# Side-chain substitutions in an antibody against a putative Se/S carrier protein

The surface covered by this antibody Fv consisted of the target's C-terminal strands, the acidic turn between them and a neighbouring loop. The target was a putative Se/S carrier protein-like domain-containing protein from Clostridiaceae. All structures and effects on binding described here were computed by a prediction model, not measured in a laboratory.

Target sequence: MKGYYIITFINTYEAMKAEKEIINNNINAIVMPTPTYITKSCGISLKIEVDDYEKLSKLIDEKSFSFKNIYLKEEEGFSVIV

Starting antibody: VH: QVQLVQSGAEVKKPGASVKVSCKGSGYTFTDYYIHWVRQAPGQRLEWIGEIDPKDGETKYNQKFKGRVTLTVDISASTAYMELSSLRSEDTAVYYCARTPKGSKYRPPFFIWGQGTLVTVSS VL: DVVMTQSPLSLPVTPGEPASISCRSSQSLQLNIDVNALNWYLQKPGQSPQLLIYGGSHRASGVPDRFSGSGSGTDFTLKISRVEAEDVGVYYCMQGLHDPLTFGQGTKVEIK

Modelled complex:
Amino acid sequence: MKGYYIITFINTYEAMKAEKEIINNNINAIVMPTPTYITKSCGISLKIEVDDYEKLSKLIDEKSFSFKNIYLKEEEGFSVIV
Amino acid sequence: QVQLVQSGAEVKKPGASVKVSCKGSGYTFTDYYIHWVRQAPGQRLEWIGEIDPKDGETKYNQKFKGRVTLTVDISASTAYMELSSLRSEDTAVYYCARTPKGSKYRPPFFIWGQGTLVTVSS
Amino acid sequence: DVVMTQSPLSLPVTPGEPASISCRSSQSLQLNIDVNALNWYLQKPGQSPQLLIYGGSHRASGVPDRFSGSGSGTDFTLKISRVEAEDVGVYYCMQGLHDPLTFGQGTKVEIK
Repeated sequence: MKGYYIITFINTYEAMKAEKEIINNNINAIVMPTPTYITKSCGISLKIEVDDYEKLSKLIDEKSFSFKNIYLKEEEGFSVIV
Repeated sequence: QVQLVQSGAEVKKPGASVKVSCKGSGYTFTDYYIHWVRQAPGQRLEWIGEIDPKDGETKYNQKFKGRVTLTVDISASTAYMELSSLRSEDTAVYYCARTPKGSKYRPPFFIWGQGTLVTVSS
Repeated sequence: DVVMTQSPLSLPVTPGEPASISCRSSQSLQLNIDVNALNWYLQKPGQSPQLLIYGGSHRASGVPDRFSGSGSGTDFTLKISRVEAEDVGVYYCMQGLHDPLTFGQGTKVEIK
């Protein structure tokens, strides 16, 4: 299984704003249900392909959107990135 | 299939050096950190250090700094741990393990090598 | 260095009975509300360590649901709801937040 990033949010409004910003920066963002192992987040998360990490990292560094946490999910498990 | 395969057992005399290899397969070698951990007989596991295969950047447990050198050969997808000035207390099984990059802490060791017994005896 | 203290160090069990192992850290391991930098490994006789629980409470892929982890901050517990023969070995906790990474003493689980 190829890994992917999961971006979580406090509420749906922040999720939708982030989706628009990320897509506007030519990153393929896929809406997904927030995984059950993540709590205190809204039920909507964004899935980002690992191939887009450099573009995503730039947006994170520039604080271009608000988010709660970013995880890397792989076959063996997940890791907190931010 | 993701694997870490280590070199075979070594017997060394005090004062010598040993170099243990750890070959990664089934994944992009430079995308993961390689860690080294040892376990002396009947004792707890002990972290030695980590290396970023992409640029060779290392971090060492200060207990071993000065005696341990971590290196990689990217073309062979192989990490190496060299321990010098061996003492009988260095007799242990040495493991490599990998972790994802991009975390602000060390993720768990999901994948381990099979271990390499290094025996230091007079 | 952060000290990881396990209790008990030896745990003889009867198959089918529950088991519980405590791990205490000298410093907080909390990263966020869902994740602590605390991992549990099982080392079966003659084998490399294998990851059971990571992040304090998350089961690694392929780990049976009879294994569970709990706790936060400095106090953590690994539970096995019904011990099976293949669960024998030494259980270690490890902290992943503070350099150097450190492990507990190990808890040897064996069938009595």

The prefixes H: and L: mark the antibody's heavy and light chains, and target residues carry no prefix. Numbering is sequential along each chain. Each variant was compared with the baseline, the best design up to that step.

## Step 1. L:Ile33Glu

In the starting antibody, L:Ile33 of CDR-L1 rested against Lys40. The L:Ile33Glu variant was predicted to bind far more avidly, and it became the baseline. The glutamate formed a salt bridge with Lys68, suggesting that a negative charge suited this lysine-flanked site better than a hydrocarbon. Nearby, L:Asn32 gained contact with Asn69 and L:His58 with the Tyr37 backbone, while L:Asp34 released Ile38 and the Thr39 backbone.

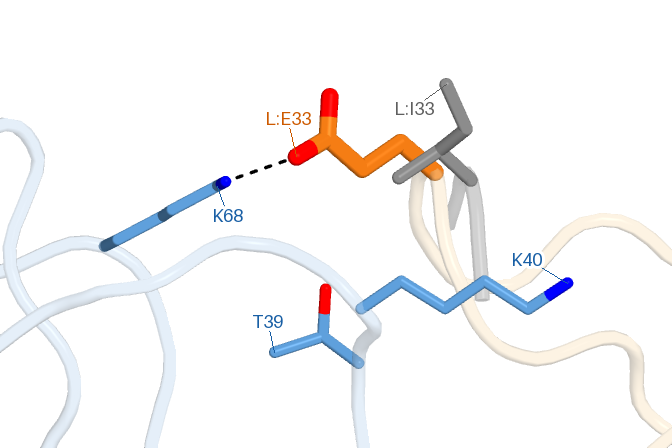
L:Ile33Glu is shown with the old side chain in gray, the new one in orange and target residues Thr39, Lys40 and Lys68 in blue. Only one of the repeated predictions is pictured each time, with dashes for its possible hydrogen bonds; the text goes by what most predictions agree on, which may be fewer bonds.

## Step 2. H:Tyr32Phe

H:Tyr32 of CDR-H1 lay against Glu74 and hydrogen-bonded to it. With H:Tyr32Phe included, the antibody was expected to underperform the baseline. The ring still touched Glu74, but the hydrogen bond was gone. Covering a carboxylate without offering it a polar partner probably carried a cost.

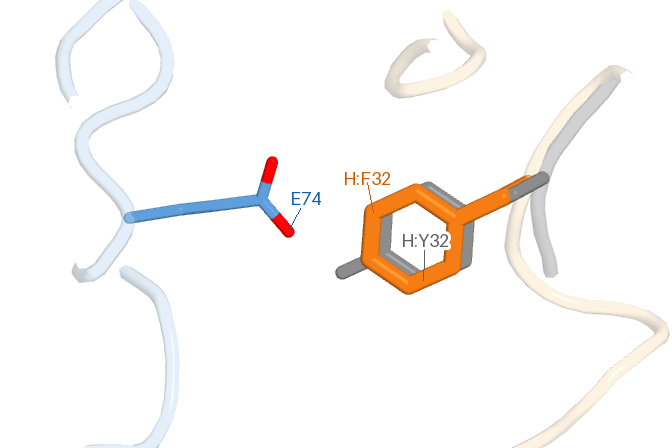
H:Tyr32Phe is shown beside target Glu74.

## Step 3. H:Ser103Val

H:Ser103 of CDR-H3 made a hydrogen bond to the Val80 backbone. Following H:Ser103Val, the modelled complex was less stable, and serine was retained. Valine touched Ile81 instead, a nonpolar contact that apparently did not repay the lost bond.

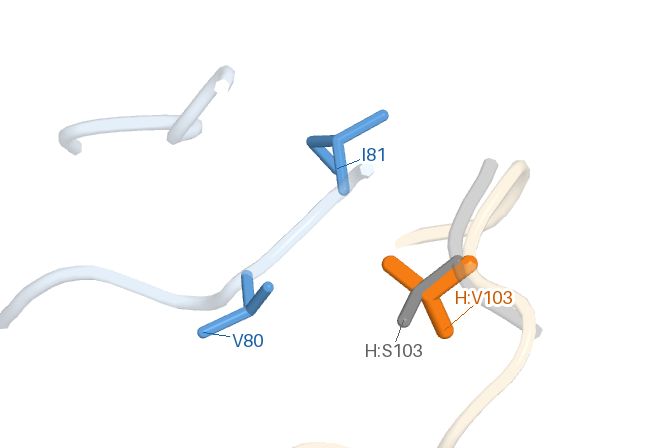
H:Ser103Val is shown with target Val80 and Ile81.

## Step 4. L:His58Tyr

L:His58 of CDR-L2 sat against Ile38 and Phe78 and hydrogen-bonded to the Tyr37 backbone. In the presence of L:His58Tyr, predicted binding was enhanced, and the substitution was carried forward. Tyrosine kept both nonpolar contacts and bonded to the Ile38 backbone instead. Its larger ring may have covered the hydrophobic patch better while still supplying a polar group.

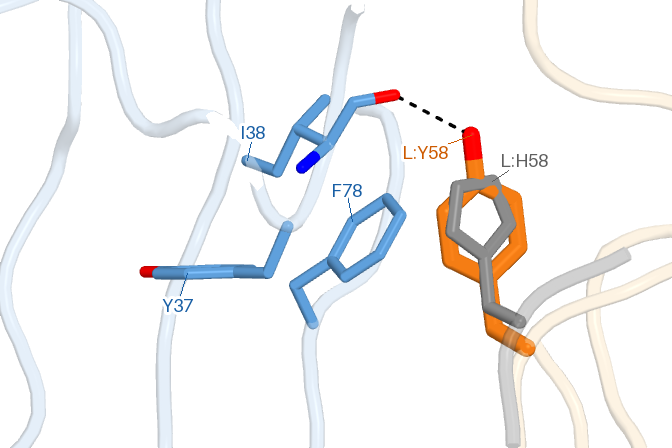
L:His58Tyr is shown with target Tyr37, Ile38 and Phe78.

## Step 5. L:Asn32Tyr

L:Asn32 of CDR-L1 formed a hydrogen bond with Tyr71. When binding was computed for L:Asn32Tyr, the variant bound far less strongly than the baseline. It could not be placed reliably on the target, so its contacts were unknown. A bulky ring may have been unable to replace the compact amide.

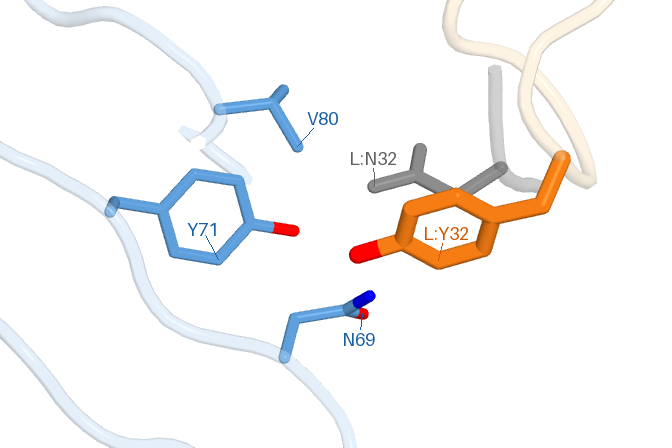
L:Asn32Tyr is overlaid on the baseline's pose, with target Asn69, Tyr71 and Val80.

## Step 6. H:Tyr32Glu

H:Tyr32, still touching and hydrogen-bonding to Glu74, was next replaced by glutamate. The H:Tyr32Glu variant was predicted to bind far less avidly than the baseline. The new carboxylate lay close to that of Glu74, making charge repulsion the likely cause. Elsewhere, L:Tyr58 shifted from Ile38 to Tyr37.

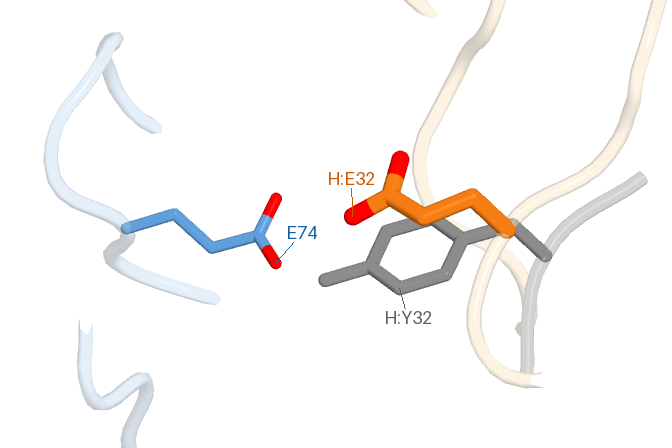
H:Tyr32Glu is shown beside target Glu74.

## Step 7. H:Ser103Trp

Tryptophan was substituted for H:Ser103, the serine bonded to the Val80 backbone. As long as it carried H:Ser103Trp, the antibody was expected to bind less well than the baseline. Like valine, tryptophan leaned on Ile81 and gave up the hydrogen bond. The similar behaviour of such different side chains suggested that the position favored a small polar residue.

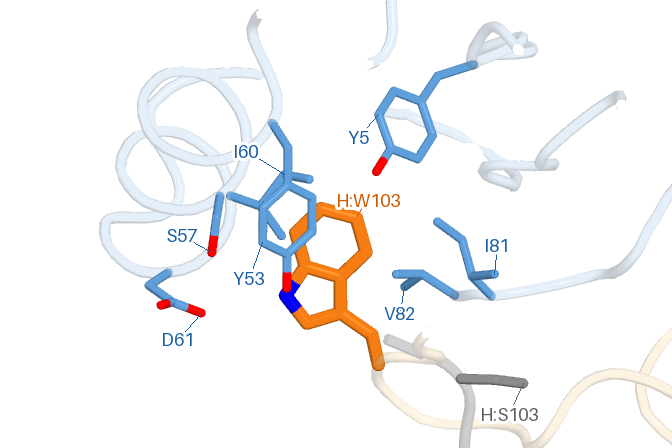
H:Ser103Trp is shown among target residues including Tyr53, Ile60, Ile81 and Val82.

## Step 8. H:Phe110Arg

H:Phe110 of CDR-H3 lay across Glu76 and Gly77. Following H:Phe110Arg, the modelled complex was far less stable. Arginine touched the same residues and added hydrogen bonds to the Glu76 and Phe78 backbones, but formed no salt bridge. Meanwhile, H:Ile111 lost contact with Glu76, and L:Tyr54 with Gly77. The phenyl ring probably supported a closely fitted cluster that a flexible, charged side chain could not maintain.

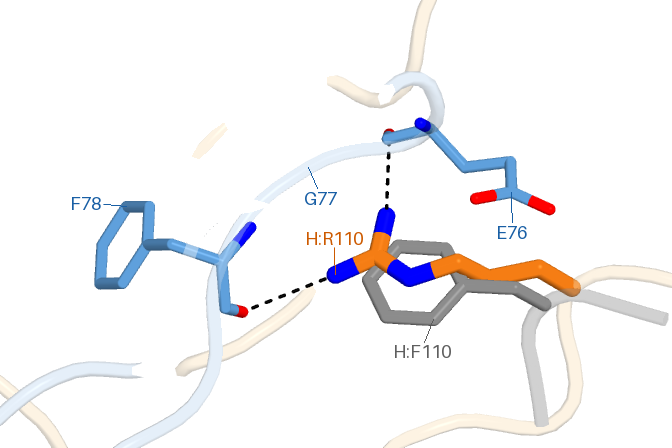
H:Phe110Arg is shown with target Glu76, Gly77 and Phe78.

## Step 9. H:Tyr32Asn

H:Tyr32, the partner of Glu74, was exchanged for the shorter asparagine. In the presence of H:Tyr32Asn, predicted binding appeared essentially unaffected, and the baseline kept tyrosine. Asparagine made no persistent target contact, and H:Pro100 parted from Leu72, so the contacts alone did not explain this tolerance. The bond to Glu74 was apparently dispensable, provided that neither a wholly nonpolar ring nor a negative charge took its place.

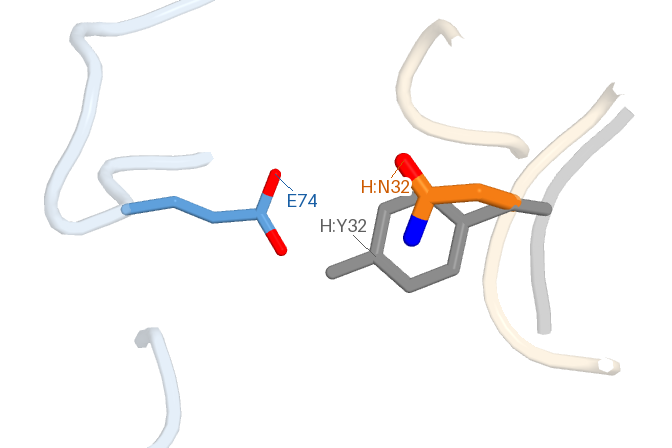
H:Tyr32Asn is shown with target Glu74.

## Step 10. L:Asn32Glu

L:Asn32, which hydrogen-bonded to Tyr71, was changed to glutamate. Assessed for binding, the L:Asn32Glu variant was computed to hold the target far less strongly than the baseline. No dependable arrangement of the complex emerged to explain the loss. Together with step 5, the result suggested a need for a short, neutral amide, even though glutamate suited the adjacent position.

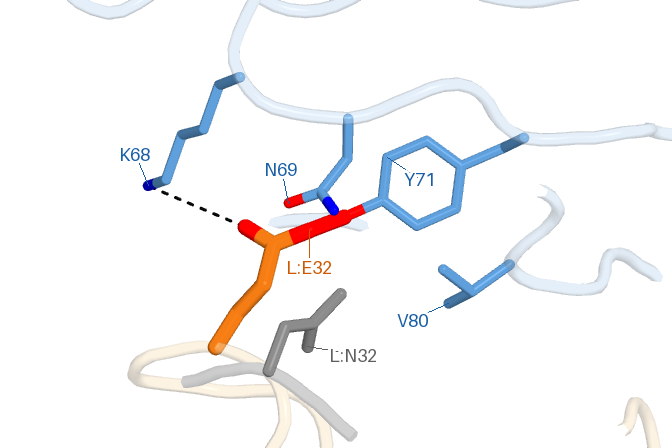
L:Asn32Glu is shown with target Lys68, Asn69, Tyr71 and Val80.

## Step 11. L:Ser61Tyr

L:Ser61 of CDR-L2 touched Glu76. The L:Ser61Tyr variant was predicted to bind less avidly than the baseline. It kept that contact and added a backbone-to-backbone hydrogen bond with Glu76, while CDR-L1 gained contacts with Ile38, Lys40 and Asn69. However, L:Tyr58 lost both its packing and its hydrogen bond at Ile38, which may have outweighed the gains.

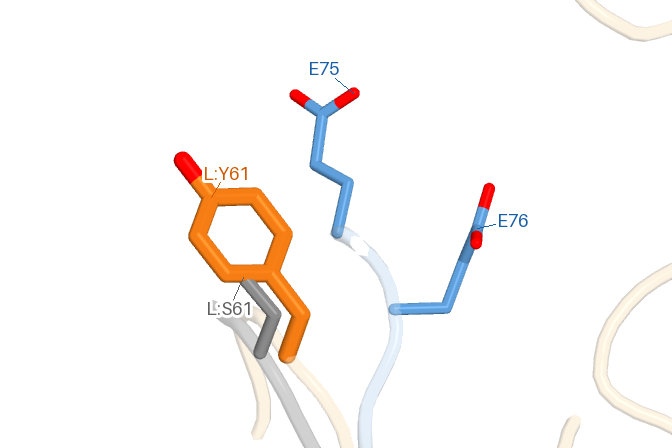
L:Ser61Tyr is shown with target Glu75 and Glu76.

## Step 12. H:Lys54Glu

H:Lys54 of CDR-H2 only grazed the target's Glu54. With H:Lys54Glu included, the antibody was expected to track the baseline closely, and the substitution was not adopted. The new glutamate found no lasting partner, although L:Tyr58 gained contact with Tyr37. The position was probably too peripheral for a charge reversal to matter.

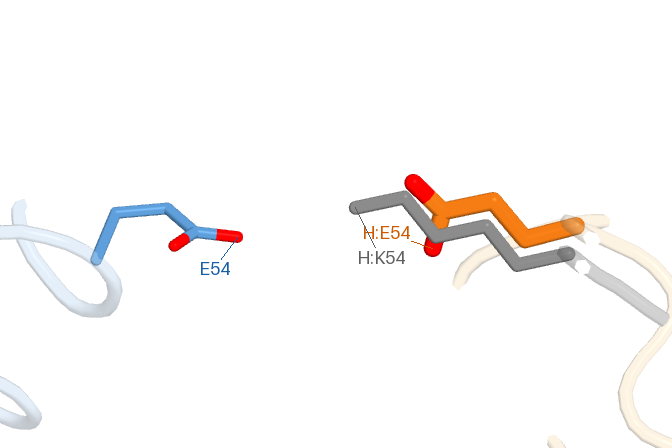
H:Lys54Glu is shown with the target's own Glu54.

## Step 13. H:Lys101Tyr

H:Lys101 of CDR-H3 made only marginal contact with Ile81. Following H:Lys101Tyr, the modelled complex was less stable. Tyrosine merely brushed Tyr53, Val80 and Ile81. CDR-L1 gained contacts along Ile38, Thr39 and Lys40, but L:Tyr58 let go of Ile38, as in step 11. The ring may have shifted the interface without securing a firm contact of its own.

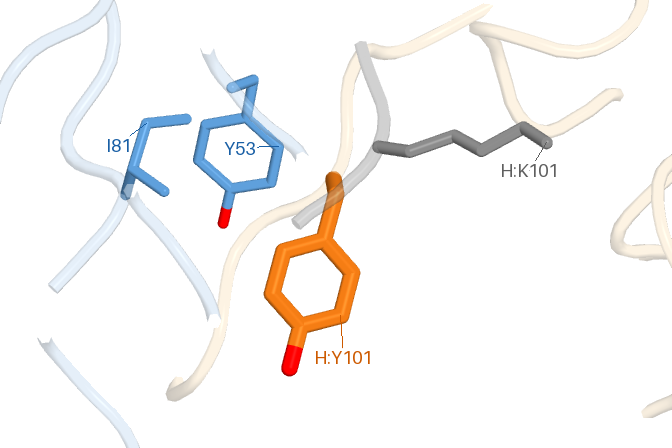
H:Lys101Tyr is shown with target Tyr53 and Ile81.

## Step 14. H:Gly102Ala

H:Gly102 of CDR-H3 scarcely reached Tyr53 and Ile81. In the presence of H:Gly102Ala, predicted binding was enhanced, and this variant became the baseline. Alanine settled against Ile81, the neighbouring H:Ser103 moved its hydrogen bonding from the backbone of Val80 to that of Ile81, and H:Arg98 gained a salt bridge with Glu74. The added methyl group probably filled a small gap, and it may also have restrained the loop.

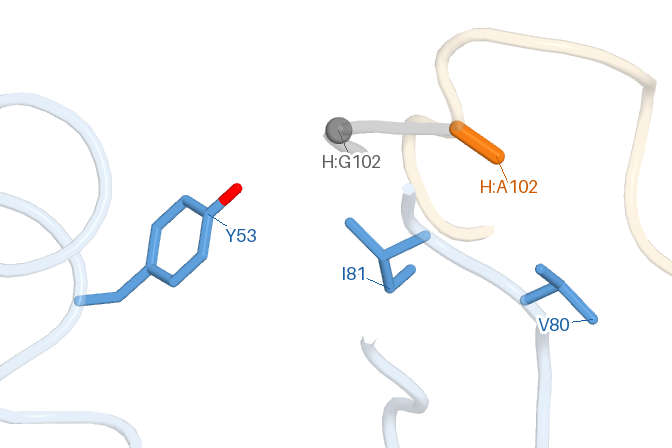
H:Gly102Ala is shown with target Tyr53, Val80 and Ile81.

## Step 15. L:Asp34Asn

L:Asp34 of CDR-L1 rested on Thr39 and hydrogen-bonded to it. When binding was computed for L:Asp34Asn, the variant bound far less strongly than the baseline. Its placement on the target was too uncertain to reveal contacts. Because asparagine is nearly the same size as aspartate, the carboxylate's charge or its ability to accept hydrogen bonds probably mattered.

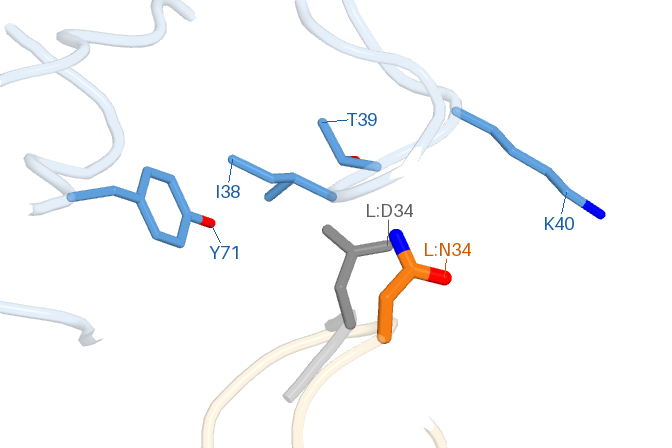
L:Asp34Asn is overlaid on the baseline's pose, with target Ile38, Thr39, Lys40 and Tyr71.

## Step 16. H:Tyr105Val

H:Tyr105 of CDR-H3 covered Val80 and hydrogen-bonded to its backbone. The H:Tyr105Val variant was predicted to bind far less avidly than the baseline. Valine hardly reached Val80, L:Leu31 lost contact with the same residue, and L:Asn32 lost its bond to Tyr71. H:Arg98 switched from Glu74 to Glu76, and L:Asp34 gained a salt bridge with Lys68, but these changes apparently could not make up for tyrosine's reach and hydroxyl group.

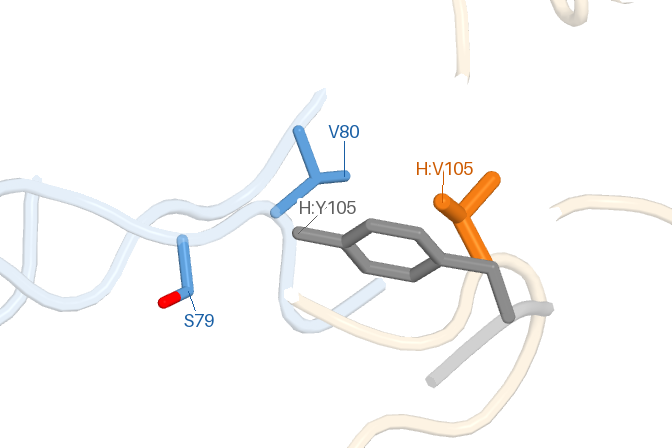
H:Tyr105Val is shown with target Ser79 and Val80.

## The resulting antibody

The best design combined L:Ile33Glu, L:His58Tyr and H:Gly102Ala. It was predicted to bind far better than the starting antibody, and its interface was modelled with confidence.

Final antibody: VH: QVQLVQSGAEVKKPGASVKVSCKGSGYTFTDYYIHWVRQAPGQRLEWIGEIDPKDGETKYNQKFKGRVTLTVDISASTAYMELSSLRSEDTAVYYCARTPKASKYRPPFFIWGQGTLVTVSS VL: DVVMTQSPLSLPVTPGEPASISCRSSQSLQLNEDVNALNWYLQKPGQSPQLLIYGGSYRASGVPDRFSGSGSGTDFTLKISRVEAEDVGVYYCMQGLHDPLTFGQGTKVEIK

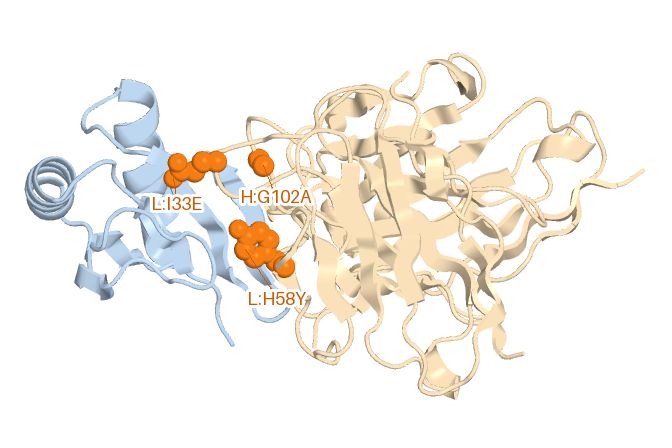
The whole final complex is shown with the target in pale blue, the antibody in pale orange and the side chains that differ from the start as orange spheres.

## What the target wanted from a binder

In the light chain, the predictions favored a specific polar run: L:Asn32 bonded to Asn69 and Tyr71, L:Glu33 paired with Lys68, and L:Asp34 bonded to Thr39. They also favored tyrosine at L:58, combining packing on Ile38 and Phe78 with a backbone hydrogen bond.

In the heavy chain, they favored aromatic residues, H:Tyr105 over Val80 and H:Phe110 over Glu76 and Gly77, together with small ones, H:Ala102 and H:Ser103, beside Ile81. Neutral, polar tyrosine or asparagine suited H:32. H:Arg98 and L:Tyr54 were among the other residues in the interface, but their importance was not tested.

The predictions argued against an acid or a purely nonpolar ring beside Glu74, larger side chains at L:32, L:61 or H:103, tyrosine at H:101, and neutralizing L:Asp34. New hydrogen bonds or salt bridges did not by themselves improve predicted binding, and several variants that gained them while losing existing packing fared worse.